Designing a Minibinder for the EIIB Domain of a Lactose Transporter

A site rich in glycine offers a binder few side chains to grip. Its polar backbone needs hydrogen-bonding partners to replace displaced water, while any hydrophobic or charged neighbours make demands of their own. Such a site was the problem here, on the type-3 EIIB domain of the lactose-specific phosphotransferase component EIICB from Lacticaseibacillus casei.

Target sequence: EVDVLVLCAGGGTSGILANALNKLSKERGLKLSAAARAYGQDMDLIKDMNMVILAPQMESMKGNLKKITDKYGVKLVTTTGRQYIELTNNGDMALDFVESNL

Starting minibinder, 65 residues: PSRGELIYILYRQALNAKSEAMVEDFYQEMVILYKEEPKAKDGITLEMIERMKDDGLAAYRARNQ

Folding the sequences together gives this model.
């Protein structure tokens, strides 16, 4: 299974992206699961992930997060503002993005 | 989609946000889009984005008074 964690500041955009991924995963019978958290919330979850997607608003935390994801061999992915919102609004694009970054 | 269309998506989400923290989250992404594409021809200013944030906060408060 591919386990994805999406992190943003307030849980709004990350929740939307995770829901889009989970909806398509369920509809297509894929082995992909996404979770959303505000940065700092439940960060022990990272060790169980294949990928962490960091919202552009949290760019300043990238360095700290990379230390954690490198420690556990987890893929850290960042996006531009445009890319991120396009992903939240287009589940097919979001799924392609995850698959292309594995 | 144009920068304006993406900002409008965020505005709609801010108007329906489940918390003030979520309104702030959507607002921050609007500002990022604005700054990434400062020459977009959508007529949207930072002042307008500030009003979109205020609208989101007001909408949330009206539902949760």
């Amino acid at each position: 299974e591919v386990d994805v964690l999406v992190l943003c500041a307030g849980g709004g955009t990350s929740g939307i992206l995770a829901n889009a991924l989970n909806k398509l995963s369920k509809e297509r019978g894929l082995k992909l699961s996404a979770a959303a958290r505000a940065y700092g919330q439940d960060m022990d979850l990272i060790k169980d992930m294949n990928m962490v997607i960091l919202a552009p608003q949290m760019e300043s935390m990238k360095g700290n997060l990379k230390k954690i994801t490198d420690k556990y061999g987890v893929k850290l992915v960042t996006t531009t503002g445009r890319q991120y919102i396009e992903l939240t609004n287009n589940g097919d694009m979001a799924l392609d993005f995850v698959e292309s970054n594995l | 989609p144009s920068r304006g269309e993406l900002i409008y998506i965020l505005y709609r989400q801010a108007l329906n946000a489940k918390s003030e923290a979520m309104v702030e989250d959507f607002y921050q992404e609007m500002v990022i889009l604005y700054k990434e594409e400062p020459k977009a021809k959508d007529g949207i200013t930072l002042e307008m984005i500030e009003r979109m944030k205020d609208d989101g906060l007001a909408a949330y408060r009206a539902r949760n008074q």

All structures and effects on binding below were computed rather than measured, and are presumably reasonable guesses. Each candidate was made from the current lead, the best design so far, and compared with it.

1. For R3Y+Q28D, predicted binding held steady. Tyrosine at binder position 3 only grazed target R82, as arginine had. In the binder's second helix, aspartate preserved glutamine's hydrogen bond to target Q57. Little changed at the interface, and the starting design remained the current lead.

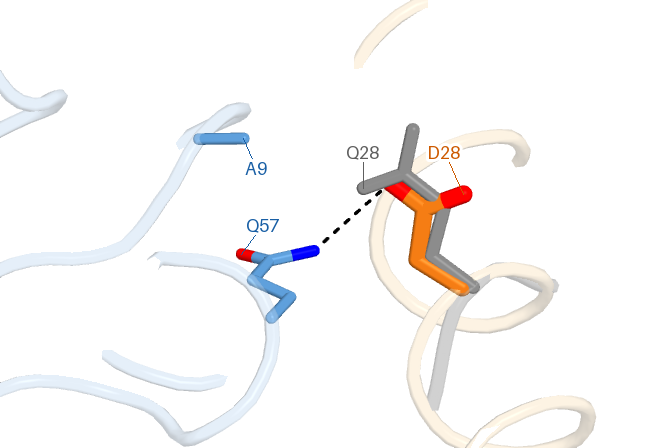
Q28D is shown near target A9 and Q57, with the old side chain gray, the new one orange and target residues blue. The close-ups each come from a single predicted structure, whose polar contacts are dashed; only those that persist from model to model count as bonds in the text.

2. Once E29I+E37D was introduced, the modelled interaction weakened. Isoleucine could not reproduce the hydrogen bond from binder E29 to the backbone of target Q57, and shortening binder loop residue 37 removed its salt bridge to target R82. Either loss could have mattered, and neither substitution was kept.

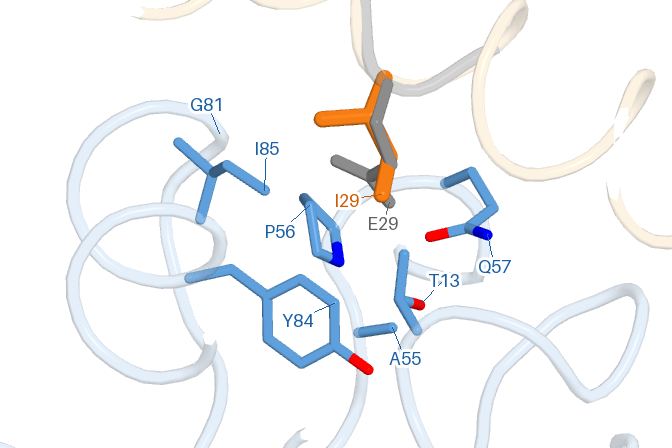
E29I is shown with target residues including T13, P56, Q57, Y84 and I85.

3. Binding was evaluated for Q28E+E29H, which was predicted to help. Binder position 28 retained its hydrogen bond to target Q57. Histidine, like the glutamate it replaced, lay against target P56, Y84 and I85 and bonded to Q57, but it also hydrogen-bonded to target T13. A flat, polar ring plausibly suited this mixed surface, although its effect was not isolated. The candidate became the current lead.

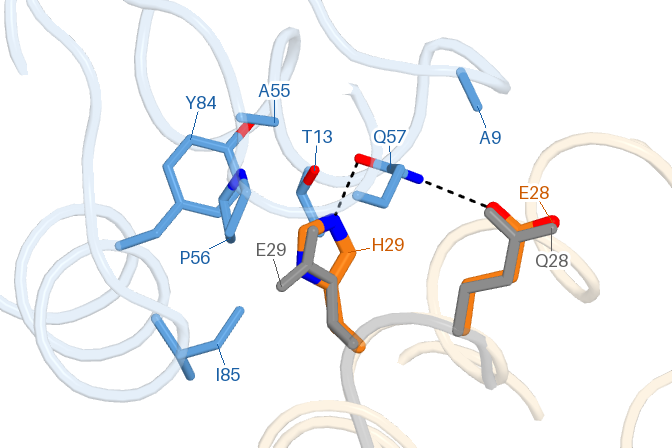
Q28E+E29H is shown with target residues including T13, P56, Q57 and Y84.

4. For P1Q+I9Y+I32E, predicted binding was far lower. The binder's original proline had made a backbone hydrogen bond to target R82, its I9 had touched target N89, and its I32 had rested against target P56 and Q57. No replacement maintained a contact, and the binder docked differently, obscuring the individual effects. The candidate was discarded.

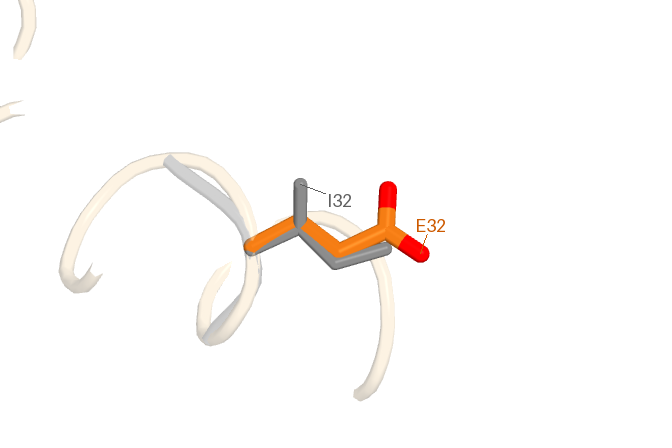
I32E is shown with the old binder overlaid on the new pose and no target residue in drawing range.

5. Once I9H+E28K was introduced, the computed interaction weakened. Histidine added a hydrogen bond to target N89, but lysine gave up the bond to target Q57 and scarcely reached the surface. Binder D25 also shifted its contacts, losing a bond to target T13. The losses apparently outweighed the gains, and the current lead stood.

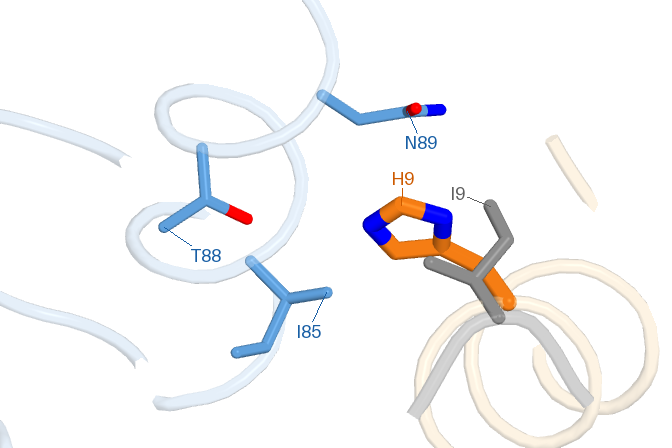
I9H is shown with target I85, T88 and N89.

6. Binding was evaluated for A21H+M22R, which was predicted to hurt greatly. Local contacts did not explain this: binder position 21 still grazed target G10, and position 22 still met target G12. Contacts with target Q57, T80 and N89 were lost elsewhere, perhaps reflecting a wider disturbance. The pair was dropped.

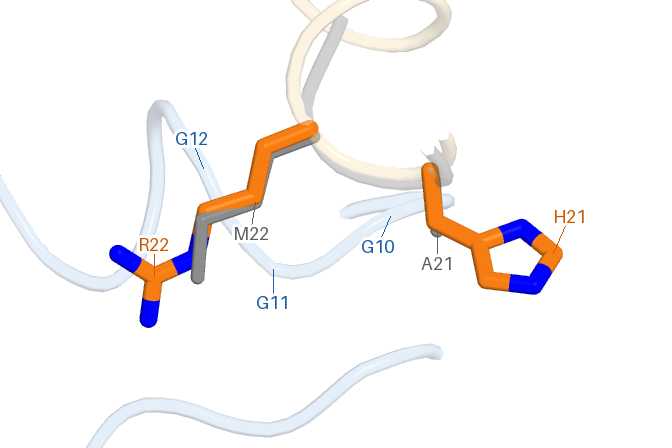
A21H+M22R is shown with target G10, G11 and G12.

7. For Y11F+D25E, predicted binding was higher. Binder D25 had hydrogen-bonded to the backbone of target G10, G12 and T13, where a loop enters a helix. Glutamate, a methylene longer, gave up a bond to target Q57 but added one to the backbone of G11 and reached C8. Backbone NH groups at a helix's start commonly cradle anions, so a more deeply seated carboxylate was a likely explanation. Binder position 11 had no lasting target contact in either form, though an indirect contribution remained possible. Both substitutions were carried forward.

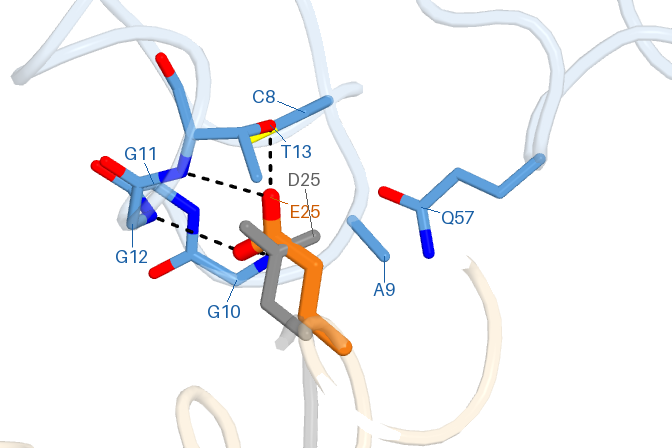
D25E is shown with target C8 through T13 and Q57.

8. Once E28R+E36W was introduced, the predicted interaction weakened sharply, and the binder could not be placed reliably. Its E28 had hydrogen-bonded to target Q57, and its E36 to the backbone of target G81 and R82 at another helix's start. Neither arginine nor tryptophan could accept hydrogen bonds as a carboxylate does, a possible cause. Neither was retained.

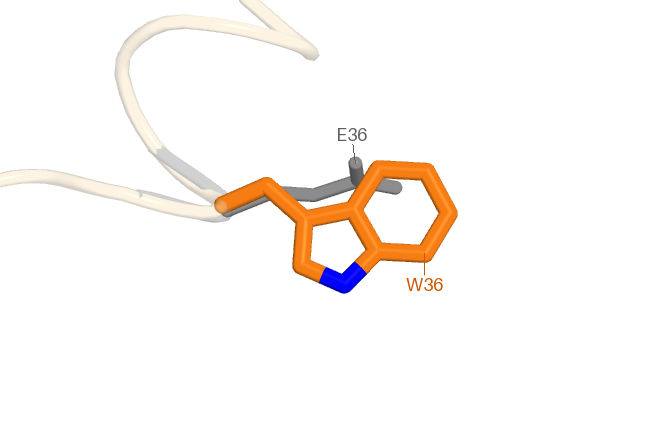
E36W is shown with the old binder overlaid on the new pose and no target residue in drawing range.

9. Binding was evaluated for E20I+L33V, which was predicted to hurt severely. Binder E20 had made no persistent target contact, whereas L33 had leaned on target G81 and R82. The new complex was too uncertain for its contacts to explain the result or implicate either substitution. The current lead was unchanged.

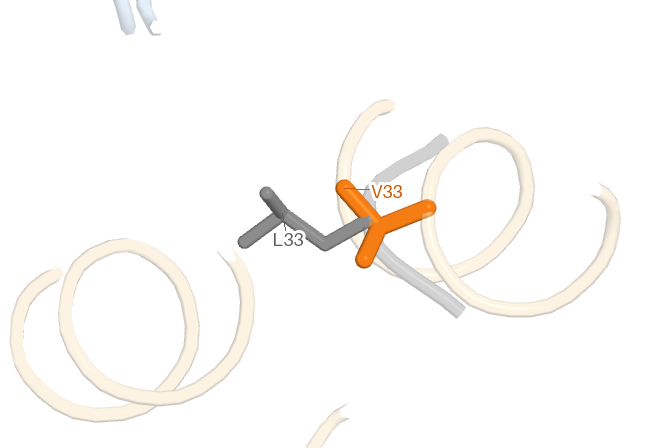
L33V is shown with the old binder overlaid on the new pose and no target residue in drawing range.

10. For Q13Y+L33V+K39D, predicted binding was slightly higher. In the binder's first helix, tyrosine kept glutamine's contact with target I16 and extended to hydrogen-bond with T88, possibly supplying the gain. Valine touched target G81 but no longer R82, and binder position 39 stayed off the interface. All three substitutions entered the current lead. The tolerance of L33V here suggested that E20I, or the pairing, had harmed the previous candidate.

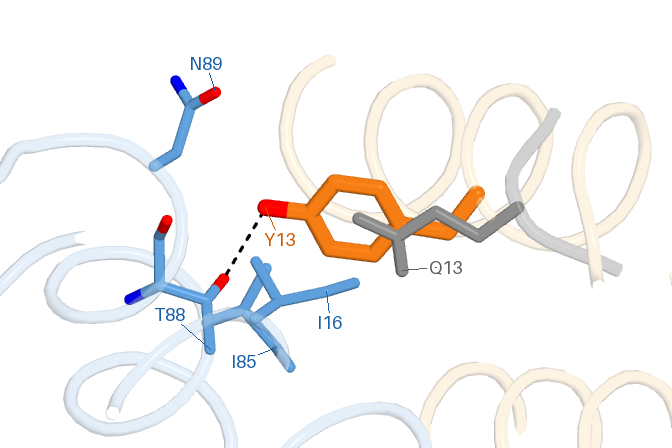
Q13Y is shown with target I16, I85, T88 and N89.

11. Once E25H+H29T was introduced, the modelled interaction weakened greatly. Histidine lay along target A9 through G11 without any of glutamate's hydrogen bonds to the backbone. Threonine still bonded to target Q57 but lost the ring's contacts with P56 and Y84. Both changes probably cost something, and the candidate was set aside.

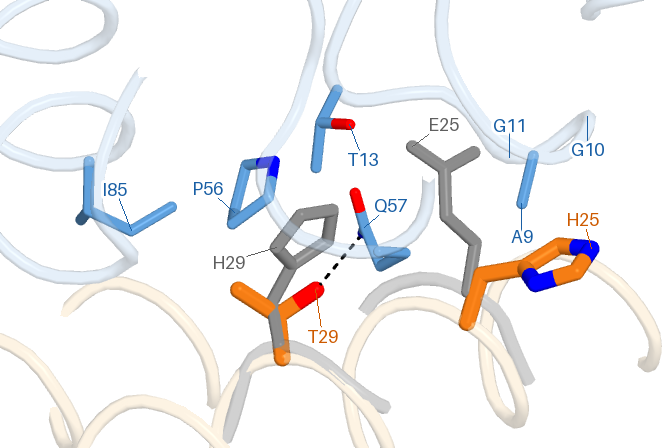
E25H+H29T is shown with target residues including G10, T13, P56, Q57 and I85.

12. Binding was evaluated for Y13R+E25D+E37D, which was predicted to hurt greatly. Arginine added hydrogen bonds to target N89 and the backbone of T88. However, binder D25 no longer reached target C8 or G11, and binder D37 lost the salt bridge to target R82. Shortening the acids seemed the likeliest cause, and nothing was carried forward.

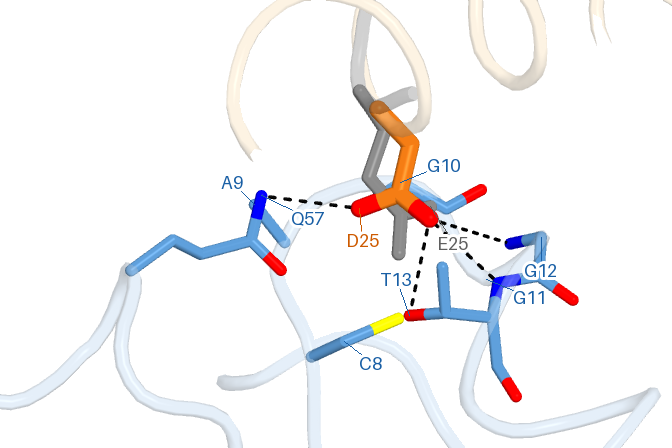
E25D is shown with target C8 through T13 and Q57.

13. For S2Q+L6Y, predicted binding was lower. Glutamine lost serine's marginal contact with target R82, while tyrosine preserved leucine's contacts with target R82 and I85 and added E86. Gains and losses elsewhere were mixed, so the contacts offered no clear explanation. The current lead was retained.

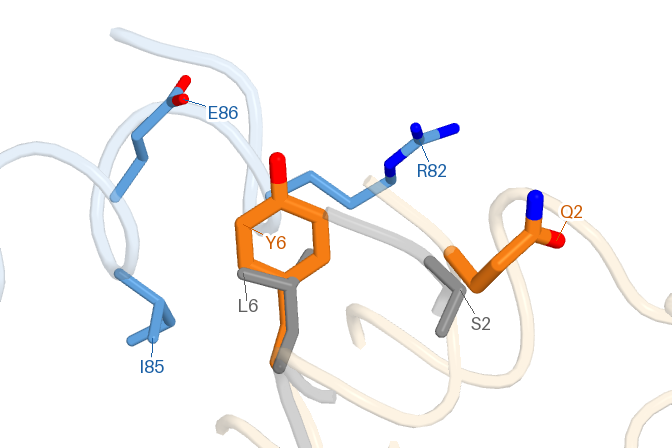
S2Q+L6Y is shown with target R82, I85 and E86.

14. Once M22V+E25L+F26I was introduced, the computed interaction weakened drastically, leaving no trustworthy binding arrangement. Leucine's side chain could not hydrogen-bond to the target's glycine-rich loop, a plausible cause. Yet binder M22 had also covered target G12, and F26 had covered target G12, T13 and I16, so the blame could not be assigned to leucine alone. The candidate was rejected.

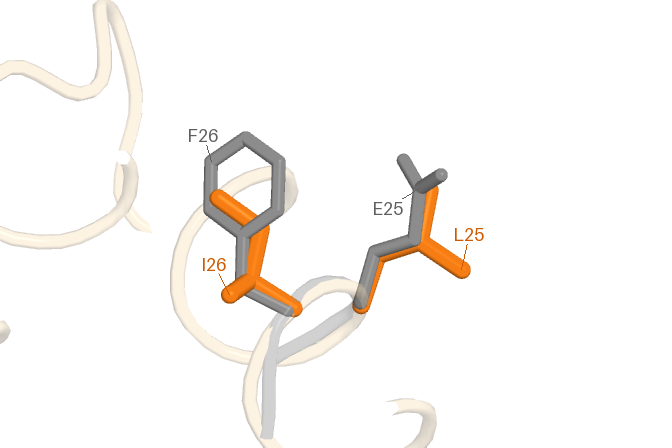
E25L+F26I is shown with the old binder overlaid on the new pose and no target residue in drawing range.

15. Binding was evaluated for I9K+E37D, which was predicted to hurt severely. Lysine still met target N89 but lost isoleucine's hydrophobic contact with I85, and aspartate again fell short of target R82. Every candidate containing E37D had fared worse, suggesting that the salt bridge mattered, although this substitution never appeared alone. The pair was not kept.

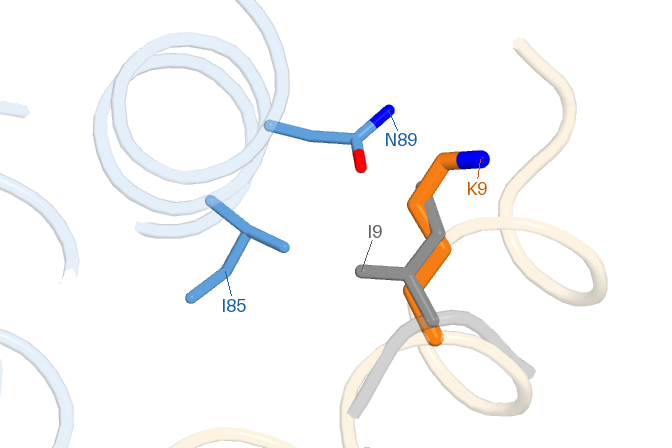
I9K is shown with target I85 and N89.

The best design overall was candidate 10, which carried Y11F+Q13Y+D25E+Q28E+E29H+L33V+K39D. Its interface was modelled with confidence, and its predicted binding was far better than that of the starting design.

Final sequence: PSRGELIYILFRYALNAKSEAMVEEFYEHMVIVYKEEPDAKDGITLEMIERMKDDGLAAYRARNQ

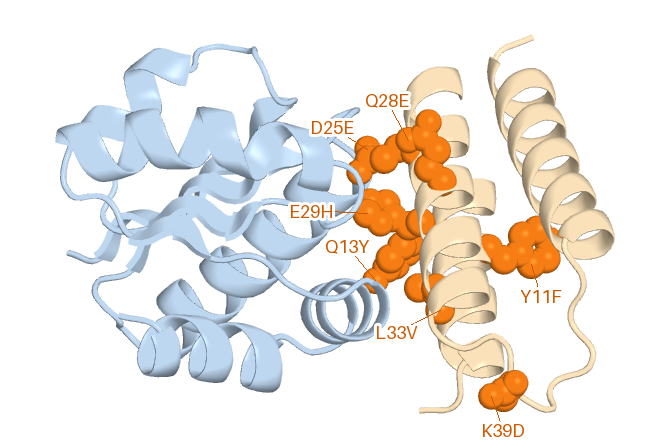
The final complex is shown with the target pale blue, the binder pale orange and side chains that differ from the start as orange spheres.

The predictions favored a binder whose acids had sufficient reach: E25 for the backbone of target G10 through T13, E36 for the backbone of target G81 and R82, and E37 for the charge of R82. They also favored polar rings, with binder H29 against target P56, Q57, Y84 and I85 and, more tentatively, binder Y13 spanning target I16 and T88. Hydrophobic side chains completed the interface: binder L6, I9 and L10 around target I85, binder M22 and F26 over target G12, binder I32 beside target P56, and leucine or valine at position 33 by target G81.

Because substitutions came in groups, these preferences remained inferences. The predictions argued against shortening or replacing those glutamates, putting isoleucine or threonine at binder position 29, and placing positive charges at positions 9, 22 or 28. Extra hydrogen bonds near target N89 did not rescue candidates that gave up established polar contacts elsewhere.